# Stepwise substitutions in a minibinder against a Zn-ribbon OB-fold protein

The target is a Zn-ribbon domain-containing OB-fold protein from Salinadaptatus halalkaliphilus.

Target sequence: MMEAASDPFWDALEDDRFLLPSCEDCGEAFFPPSRACPHCHATDIEWLESEGVGTLYAFTRQHRTAPGVPSPNVLGIVELEDGPRLLAQFASEYDDLEIGATVTLQTREYAGTVDRGRLEGRPFFEARLRD

Starting binder sequence: GRRITVDLLFRPAAPPDVPRRATVTYTVDDLAALRDARIERIEADGDIEETRRFARYLIRQTRLALAFPRGEN

Structure prediction before any mutation:
Amino acid sequence: MMEAASDPFWDALEDDRFLLPSCEDCGEAFFPPSRACPHCHATDIEWLESEGVGTLYAFTRQHRTAPGVPSPNVLGIVELEDGPRLLAQFASEYDDLEIGATVTLQTREYAGTVDRGRLEGRPFFEARLRD
Amino acid sequence: GRRITVDLLFRPAAPPDVPRRATVTYTVDDLAALRDARIERIEADGDIEETRRFARYLIRQTRLALAFPRGEN
């Protein structure tokens, strides 16, 4: 049975845990999961437990594009303390965000419109400002 | 195609280390996958080429984030 490279991440998310793939050859953690390290291309991938804490590296909001078009969510690039950067939807308002703020990941129910295929019914995650 | 305009803030690569603001307009042929994204306009308070590179990076990260909920990694 073939398993997707991201299965450990989704399994841990069910328990409110965040796992990050980490390359055994070069020591770099990365995101999203893949079968090979994006830095050195080795295939010796282990999983490390992240606290899901990082800093806000960059962020966006959709400016109005047309009348009646729903605004997309606020998105930010989080630089995790574990090393990798990842894009996350934010629970916080755009006007409350600032570069360098401390943020944390948290589990949430998936509320988007994307067909998730085999992941249907499984949780997702988002980011928020930490007090 | 569908038109998307975003406001963004990012940290520049070169000093001074002051956040840069930009408004970027791009088009896609599919909002669900952000396929064939083409940047049409950039309004930036910093370097235009750096902003364009960051905007392309951001679009790529957004495509990955849209695919990840589907288990396509």

All structures and effects described here are computed predictions, and none rests on a binding measurement.

## Step 1. Y57E

Binder Y57, in the helix, lies against target I77. Replacing it with glutamate is predicted to be severely damaging. E57 only grazes I77, and binder T5 and L8 lose their packing with target H63 and T60. A charged carboxylate is probably a poor replacement for an aromatic ring over this nonpolar side chain. The starting sequence remains the working design.

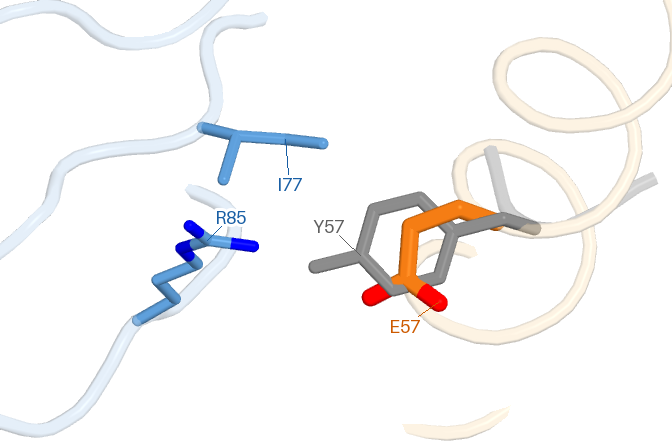
Binder Y57E beside target I77 and R85, with the old side chain in gray, the new one in orange and target residues in blue. Throughout, dashed lines are the polar contacts of just the one model drawn; only those that persist from model to model count as bonds in the text.

## Step 2. P69L

Binder P69, also helical, contacts target Y110 and F124 and hydrogen-bonds through its backbone to R116. With leucine here, predicted affinity rises, and P69L enters the working design. L69 keeps the hydrogen bond and shifts its packing to target V114 and R116, while the backbones of binder R70 and G71 gain bonds to target R118. Removing the proline ring may free the end of the helix to settle against this target loop.

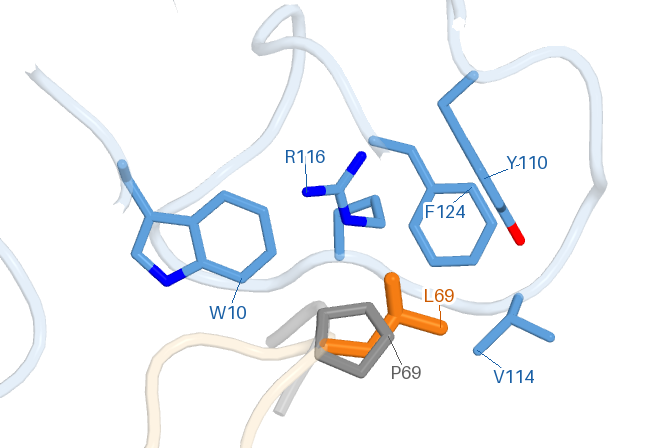
Binder P69L among target W10, Y110, V114, R116 and F124.

## Step 3. D7F and Q61F

In the binder strand, D7 pairs backbones and forms a salt bridge with target R61, and also hydrogen-bonds to H63. In the binder helix, Q61 rests on target L87. Changing both to phenylalanine is predicted to impair binding greatly, and the pair is dropped. The complex cannot be modelled with confidence, so no new contacts can be described. Loss of the salt bridge is a plausible cause, but crowding by either ring could also contribute.

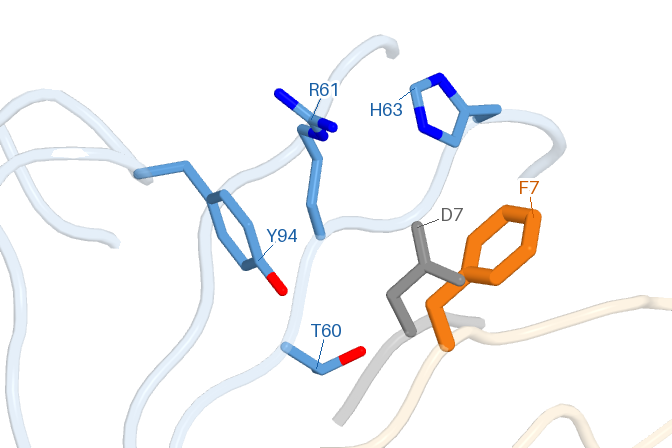
Binder D7F with target T60, R61, H63 and Y94.

## Step 4. V6T

Binder V6 sits in the strand, against target T60 and Q62. Predicted affinity is lower with threonine, so valine stays. T6 still meets Q62 but no longer T60. The two side chains are nearly the same shape, which suggests that a hydroxyl is less welcome than a methyl in this sheltered spot.

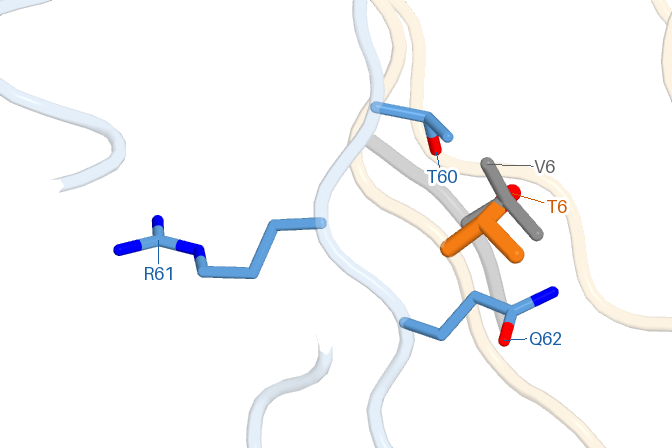
Binder V6T next to target T60, R61 and Q62.

## Step 5. I4E

Binder I4, earlier in the strand, makes only glancing contact with target R64. Glutamate is predicted to be damaging and is not retained. E4 brushes target Q62 and R64 without forming a salt bridge, and the backbone bond between binder R70 and target R118 disappears. The substitution may give up a good strand-forming residue for a charge that finds no partner.

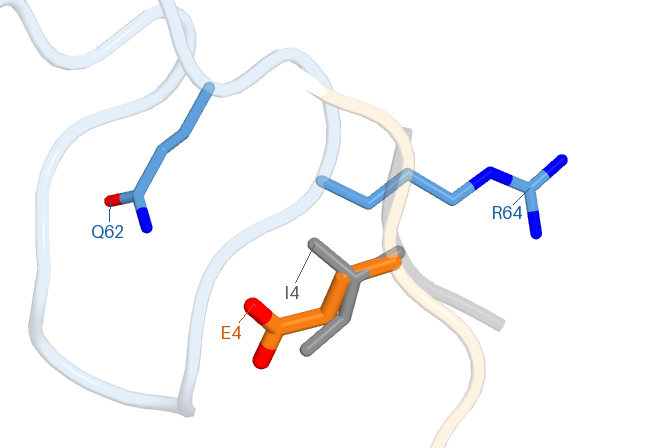
Binder I4E near target Q62 and R64.

## Step 6. F68L

Binder F68 projects from the helix into a largely nonpolar patch formed by target S6, F9, W10, F31, P32 and P33. Leucine is predicted to improve binding, and F68L joins the working design. L68 covers a smaller area, centered on W10, F31 and P32, but binder L64, A65 and L69 now reach target P32, L87 and Y110, respectively. A less bulky, more flexible side chain may let the neighboring helical turns seat better.

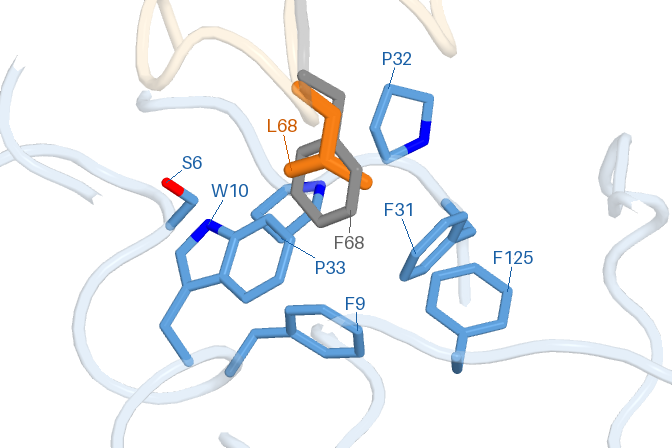
Binder F68L among target S6, F9, W10, F31, P32, P33 and F125.

## Step 7. T62F

Binder T62, in the helix, touches target L87. Phenylalanine is predicted to be tolerated, with no clear gain, and the working design keeps threonine. F62 reaches target L75 as well as L87, and binder N73 gains backbone bonds to target S6. There appears to be room for a ring, although filling it brings no evident benefit.

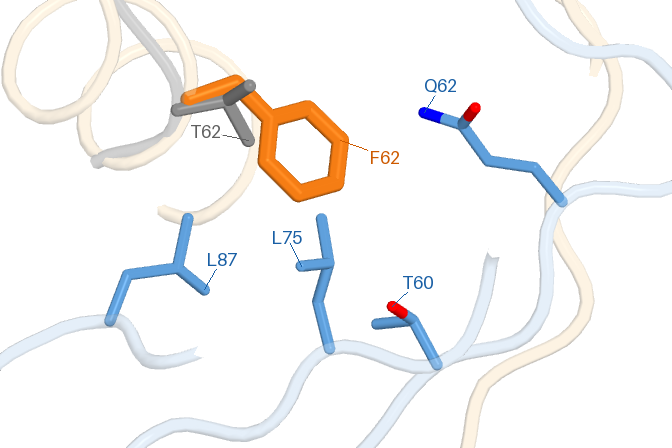
Binder T62F with target T60, Q62, L75 and L87.

## Step 8. L64K and L69F

Binder L64 lies against target P32, while binder L69 contacts target Y110, V114, R116 and F124 and makes a backbone bond to R116. With lysine at 64 and phenylalanine at 69, predicted affinity is essentially unchanged, and neither is adopted. Both new residues keep the partners of the old ones. The aliphatic stem of lysine can probably stand in for leucine, and the site around position 69 seems able to hold a ring.

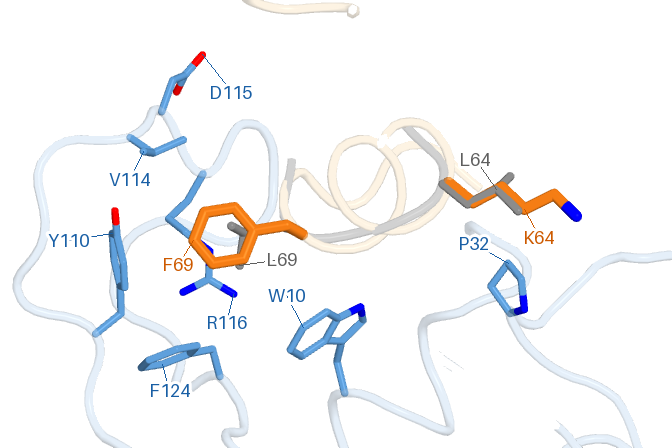
Binder L64K and L69F with target W10, P32, Y110, V114, D115, R116 and F124.

## Step 9. R2Q and L69T

Binder R2, at the start of the strand, has no persistent target contact, and L69 sits between target Y110, V114, R116 and F124. The combination R2Q and L69T is predicted to be tolerated but does not displace the working design. Q2 likewise finds no partner. T69 loses side-chain packing with R116 but keeps the backbone bond and the other neighbors, which may be enough at this position.

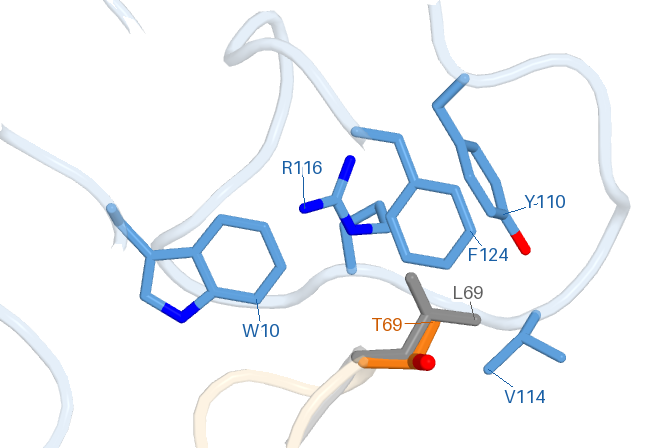
Binder L69T among target W10, Y110, V114, R116 and F124.

## Step 10. T62I and L69T

Here L69T is paired with isoleucine in place of binder T62, which rests on target L87. Predicted affinity stays about level, and the working design is unchanged. I62 adds contact with target L75, as phenylalanine did, and T69 behaves as in step 9. Extra nonpolar surface at position 62 again seems to matter little, though offsetting effects cannot be excluded.

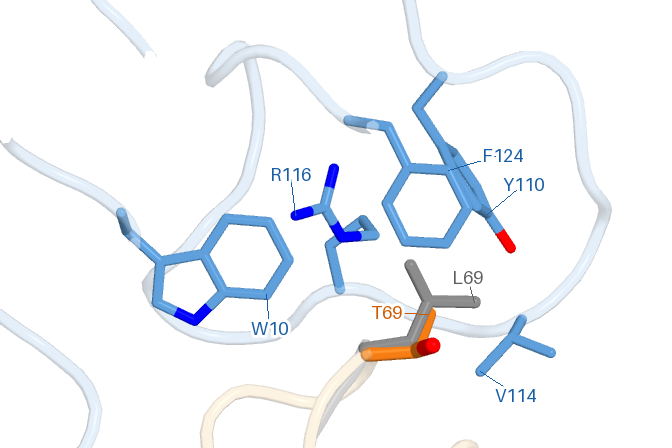
Binder L69T beside target W10, Y110, V114, R116 and F124.

## Step 11. R2N and L9E

Binder R2 has no lasting partner on the target, whereas binder L9, further along the strand, pairs backbones with target F59 and lies against F59 and I99. Together, R2N and L9E are predicted to be advantageous, and both enter the working design. N2 hydrogen-bonds to target R64 and rests against it, and E9 preserves the contacts of leucine. Binder D7 and L8 also engage target Y94, and the D7 backbone bonds to target T60. Removing a positive charge near R64 and adding hydrogen bonds along the strand could both help, but neither substitution can be credited alone.

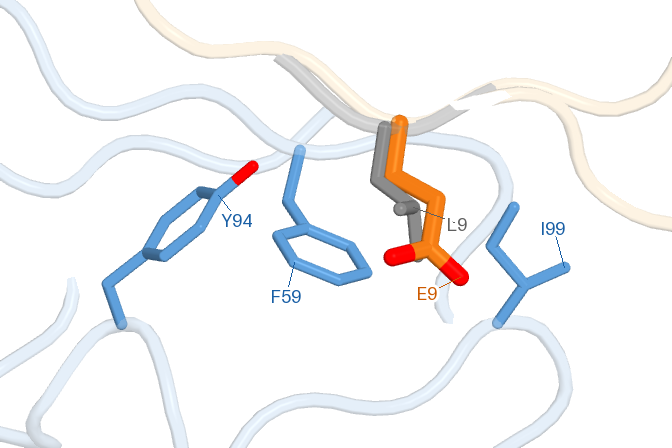
Binder L9E with target F59, Y94 and I99.

## Step 12. R3Y and V6D

In the strand, binder R3 only skims target R64, and binder V6 contacts target Q62. Predicted affinity falls sharply with R3Y and V6D, and both are discarded. The new side chains keep much the same neighbors, but binder T5 loses its packing with target H63, and binder L8 its bond to target Y94. Aspartate is charged and a poor strand former, so V6D is the likelier cause, in line with V6T. A contribution from R3Y remains possible.

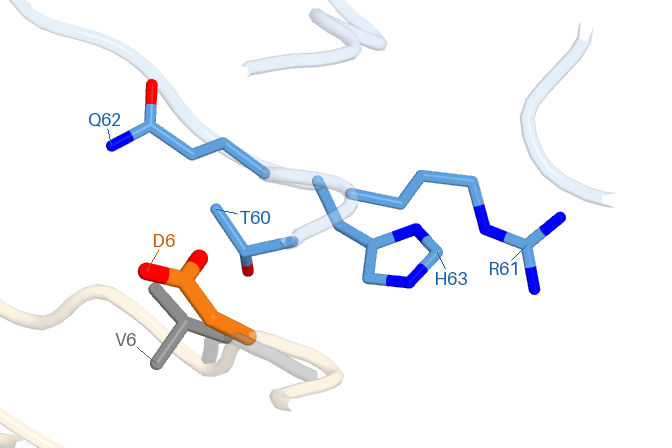
Binder V6D near target T60, R61, Q62 and H63.

## Step 13. L8P and R70H

The backbone of binder L8, in the strand, hydrogen-bonds to target Y94. Binder R70, at the end of the helix, loosely borders target A66 and the loop from V114 to L119. L8P with R70H is predicted to impair binding and is not carried forward. H70 gains a hydrogen bond to the backbone of target D115, but P8 lacks the Y94 bond, and binder N2 leaves target R64. Proline probably distorts the strand, although the two effects are not separated.

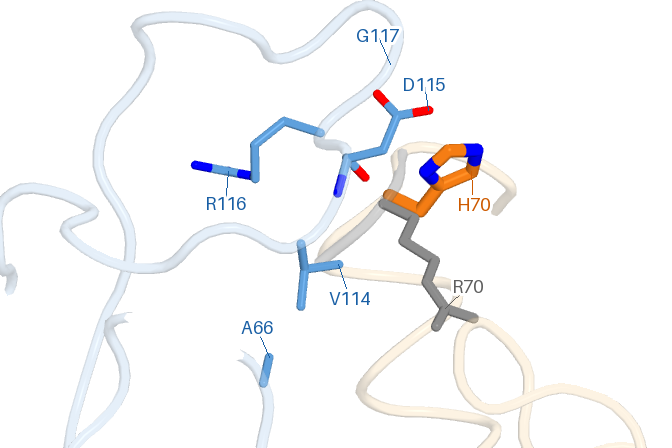
Binder R70H with target A66, V114, D115, R116 and G117.

## Step 14. L58Y

Binder L58 reaches from the helix to target T60. With tyrosine, predicted affinity is lower, so leucine is kept. Y58 hydrogen-bonds to target T60 and Q62 and extends to L87, but binder D7 loses its backbone bond to target T60, and binder N2 its hold on target R64. The larger side chain may win its contacts at the expense of the adjacent strand.

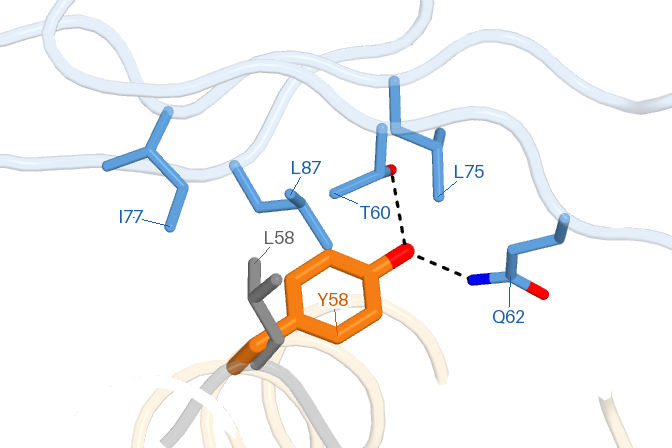
Binder L58Y among target T60, Q62, L75, I77 and L87.

## Step 15. Y57L

Binder Y57, still lying against target I77, is changed to leucine. The substitution is predicted to be damaging, and tyrosine remains. L57 makes no sustained target contact, even though binder F54 now touches I77. Taken with Y57E, this suggests that the site needs the reach or flat face of the ring, and that hydrophobicity alone is insufficient.

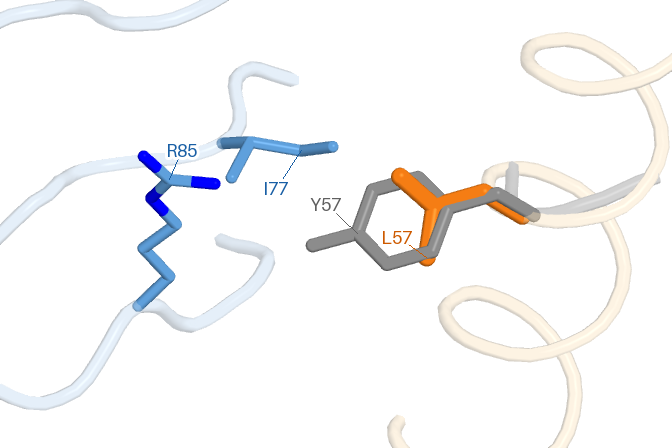
Binder Y57L beside target I77 and R85.

## Step 16. D7H and F10R

Binder D7 forms a salt bridge with target R61, hydrogen-bonds to T60, R61 and H63, and touches Y94. Binder F10, in the same strand, is only marginally in contact with target A58 and I99. With D7H and F10R, predicted affinity falls steeply, and the pair is set aside. H7 retains backbone pairing with R61 and leans on H63, but the salt bridge and its other hydrogen bonds are gone. R10 merely grazes I99. As in step 3, loss of the carboxylate is a likely cause, though the accompanying substitution may share responsibility.

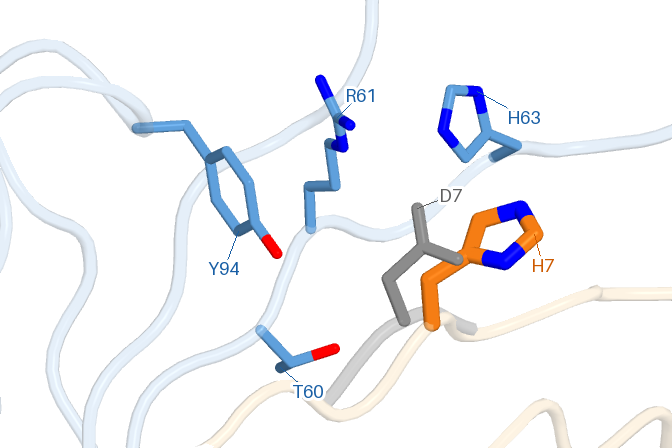
Binder D7H with target T60, R61, H63 and Y94.

## Step 17. N2E

Binder N2 hydrogen-bonds to target R64 and lies against it. Glutamate is predicted to be tolerated without a clear advantage, so the working design retains asparagine. E2 forms a salt bridge with R64, while binder L31 loses contact with that arginine. At a probably exposed strand end, an ion pair may be worth little more than a neutral hydrogen bond.

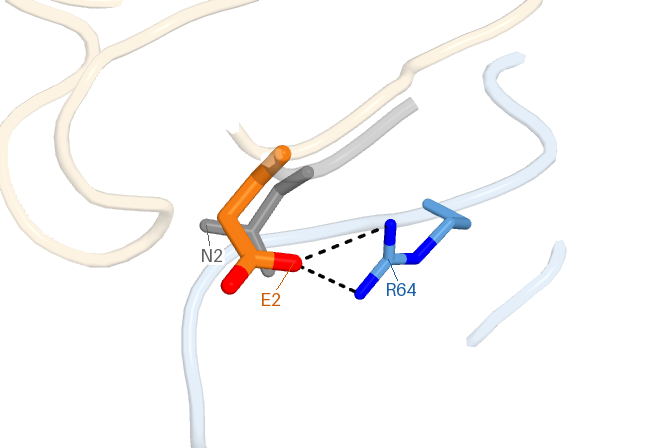
Binder N2E next to target R64.

## Step 18. L31Y and L69Y

Binder L31, in a loop, contacts target R64 and T65, and binder L69 occupies its site among target Y110, V114, R116 and F124. Tyrosine at both positions is predicted to impair binding, and neither is kept. Y31 moves to target A66 and V69. Y69 keeps the backbone bond to R116 but trades its packing with Y110, V114 and R116 for F125, alongside F124. Since phenylalanine at 69 is tolerated in step 8, the cost may come from the added hydroxyl, from L31Y, or from both.

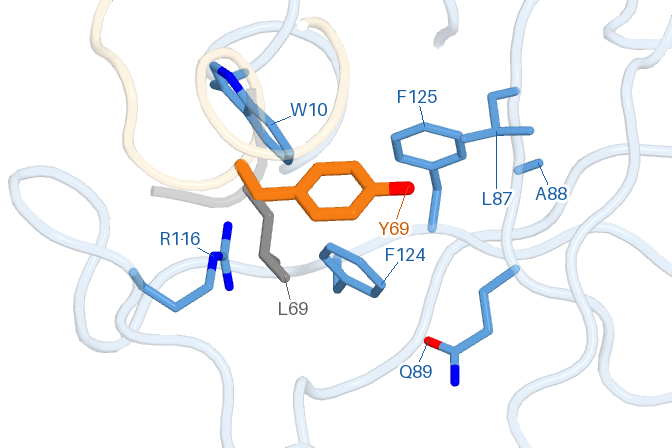
Binder L69Y among target W10, L87, A88, Q89, R116, F124 and F125.

## Step 19. L68M

Binder L68 nestles against target W10, F31, P32 and F125. Predicted affinity is much the same with methionine, and leucine stays. M68 leaves F125 and picks up target F9 and P33, both also touched by the original phenylalanine. The patch therefore seems to respond more to a pliable, nonaromatic side chain than to the extent of contact.

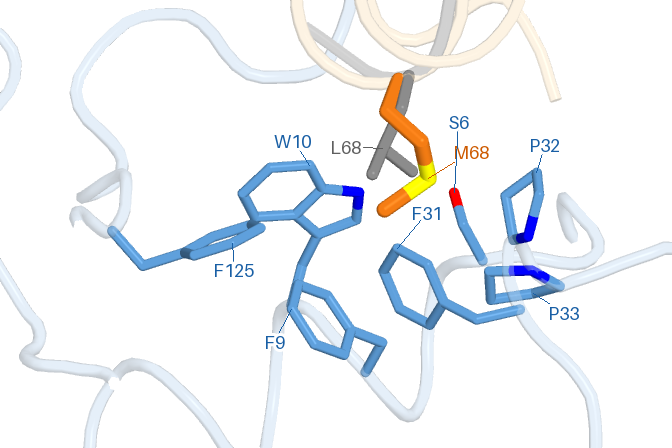
Binder L68M with target S6, F9, W10, F31, P32, P33 and F125.

## Final design

The best design overall is the working design from step 11, which carries R2N, L9E, F68L and P69L. Its predicted affinity is much higher than that of the starting binder, and its interface is modelled with confidence.

Final binder sequence: GNRITVDLEFRPAAPPDVPRRATVTYTVDDLAALRDARIERIEADGDIEETRRFARYLIRQTRLALALLRGEN

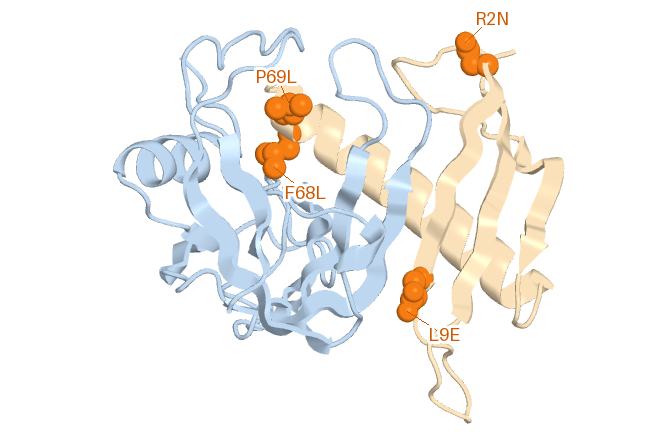
The whole final complex, with the target in pale blue, the binder in pale orange and side chains that differ from the start as orange spheres.

## What the predictions favor

The predictions favor a binder strand paired with target F59 to H63 through the backbones of binder positions 5, 7 and 9. On this strand they favor aspartate at 7, facing target R61 and H63, although it is never replaced on its own. Isoleucine at 4 and valine at 6 fare better than the polar alternatives. Asparagine or glutamate at 2 can engage target R64, and glutamate at 9 is favored as part of a pair with N2.

On the binder helix, the preferred residues are tyrosine at 57 over target I77, leucine at 58 against target T60, and leucine or methionine at 68 in the patch around target W10, F31 and P32. Position 69 does better with leucine than with proline and appears to accept phenylalanine or threonine, all with a backbone bond to target R116. Positions 62 and 64 seem permissive.

The predictions argue against acidic residues at binder positions 4 and 57, polar residues at 6, shortening Y57 to leucine, a bulky ring at 58 or 68 and, less certainly, proline within the strand. Added contacts are no guarantee of higher predicted affinity, particularly when they come at the cost of the strand's hydrogen bonds.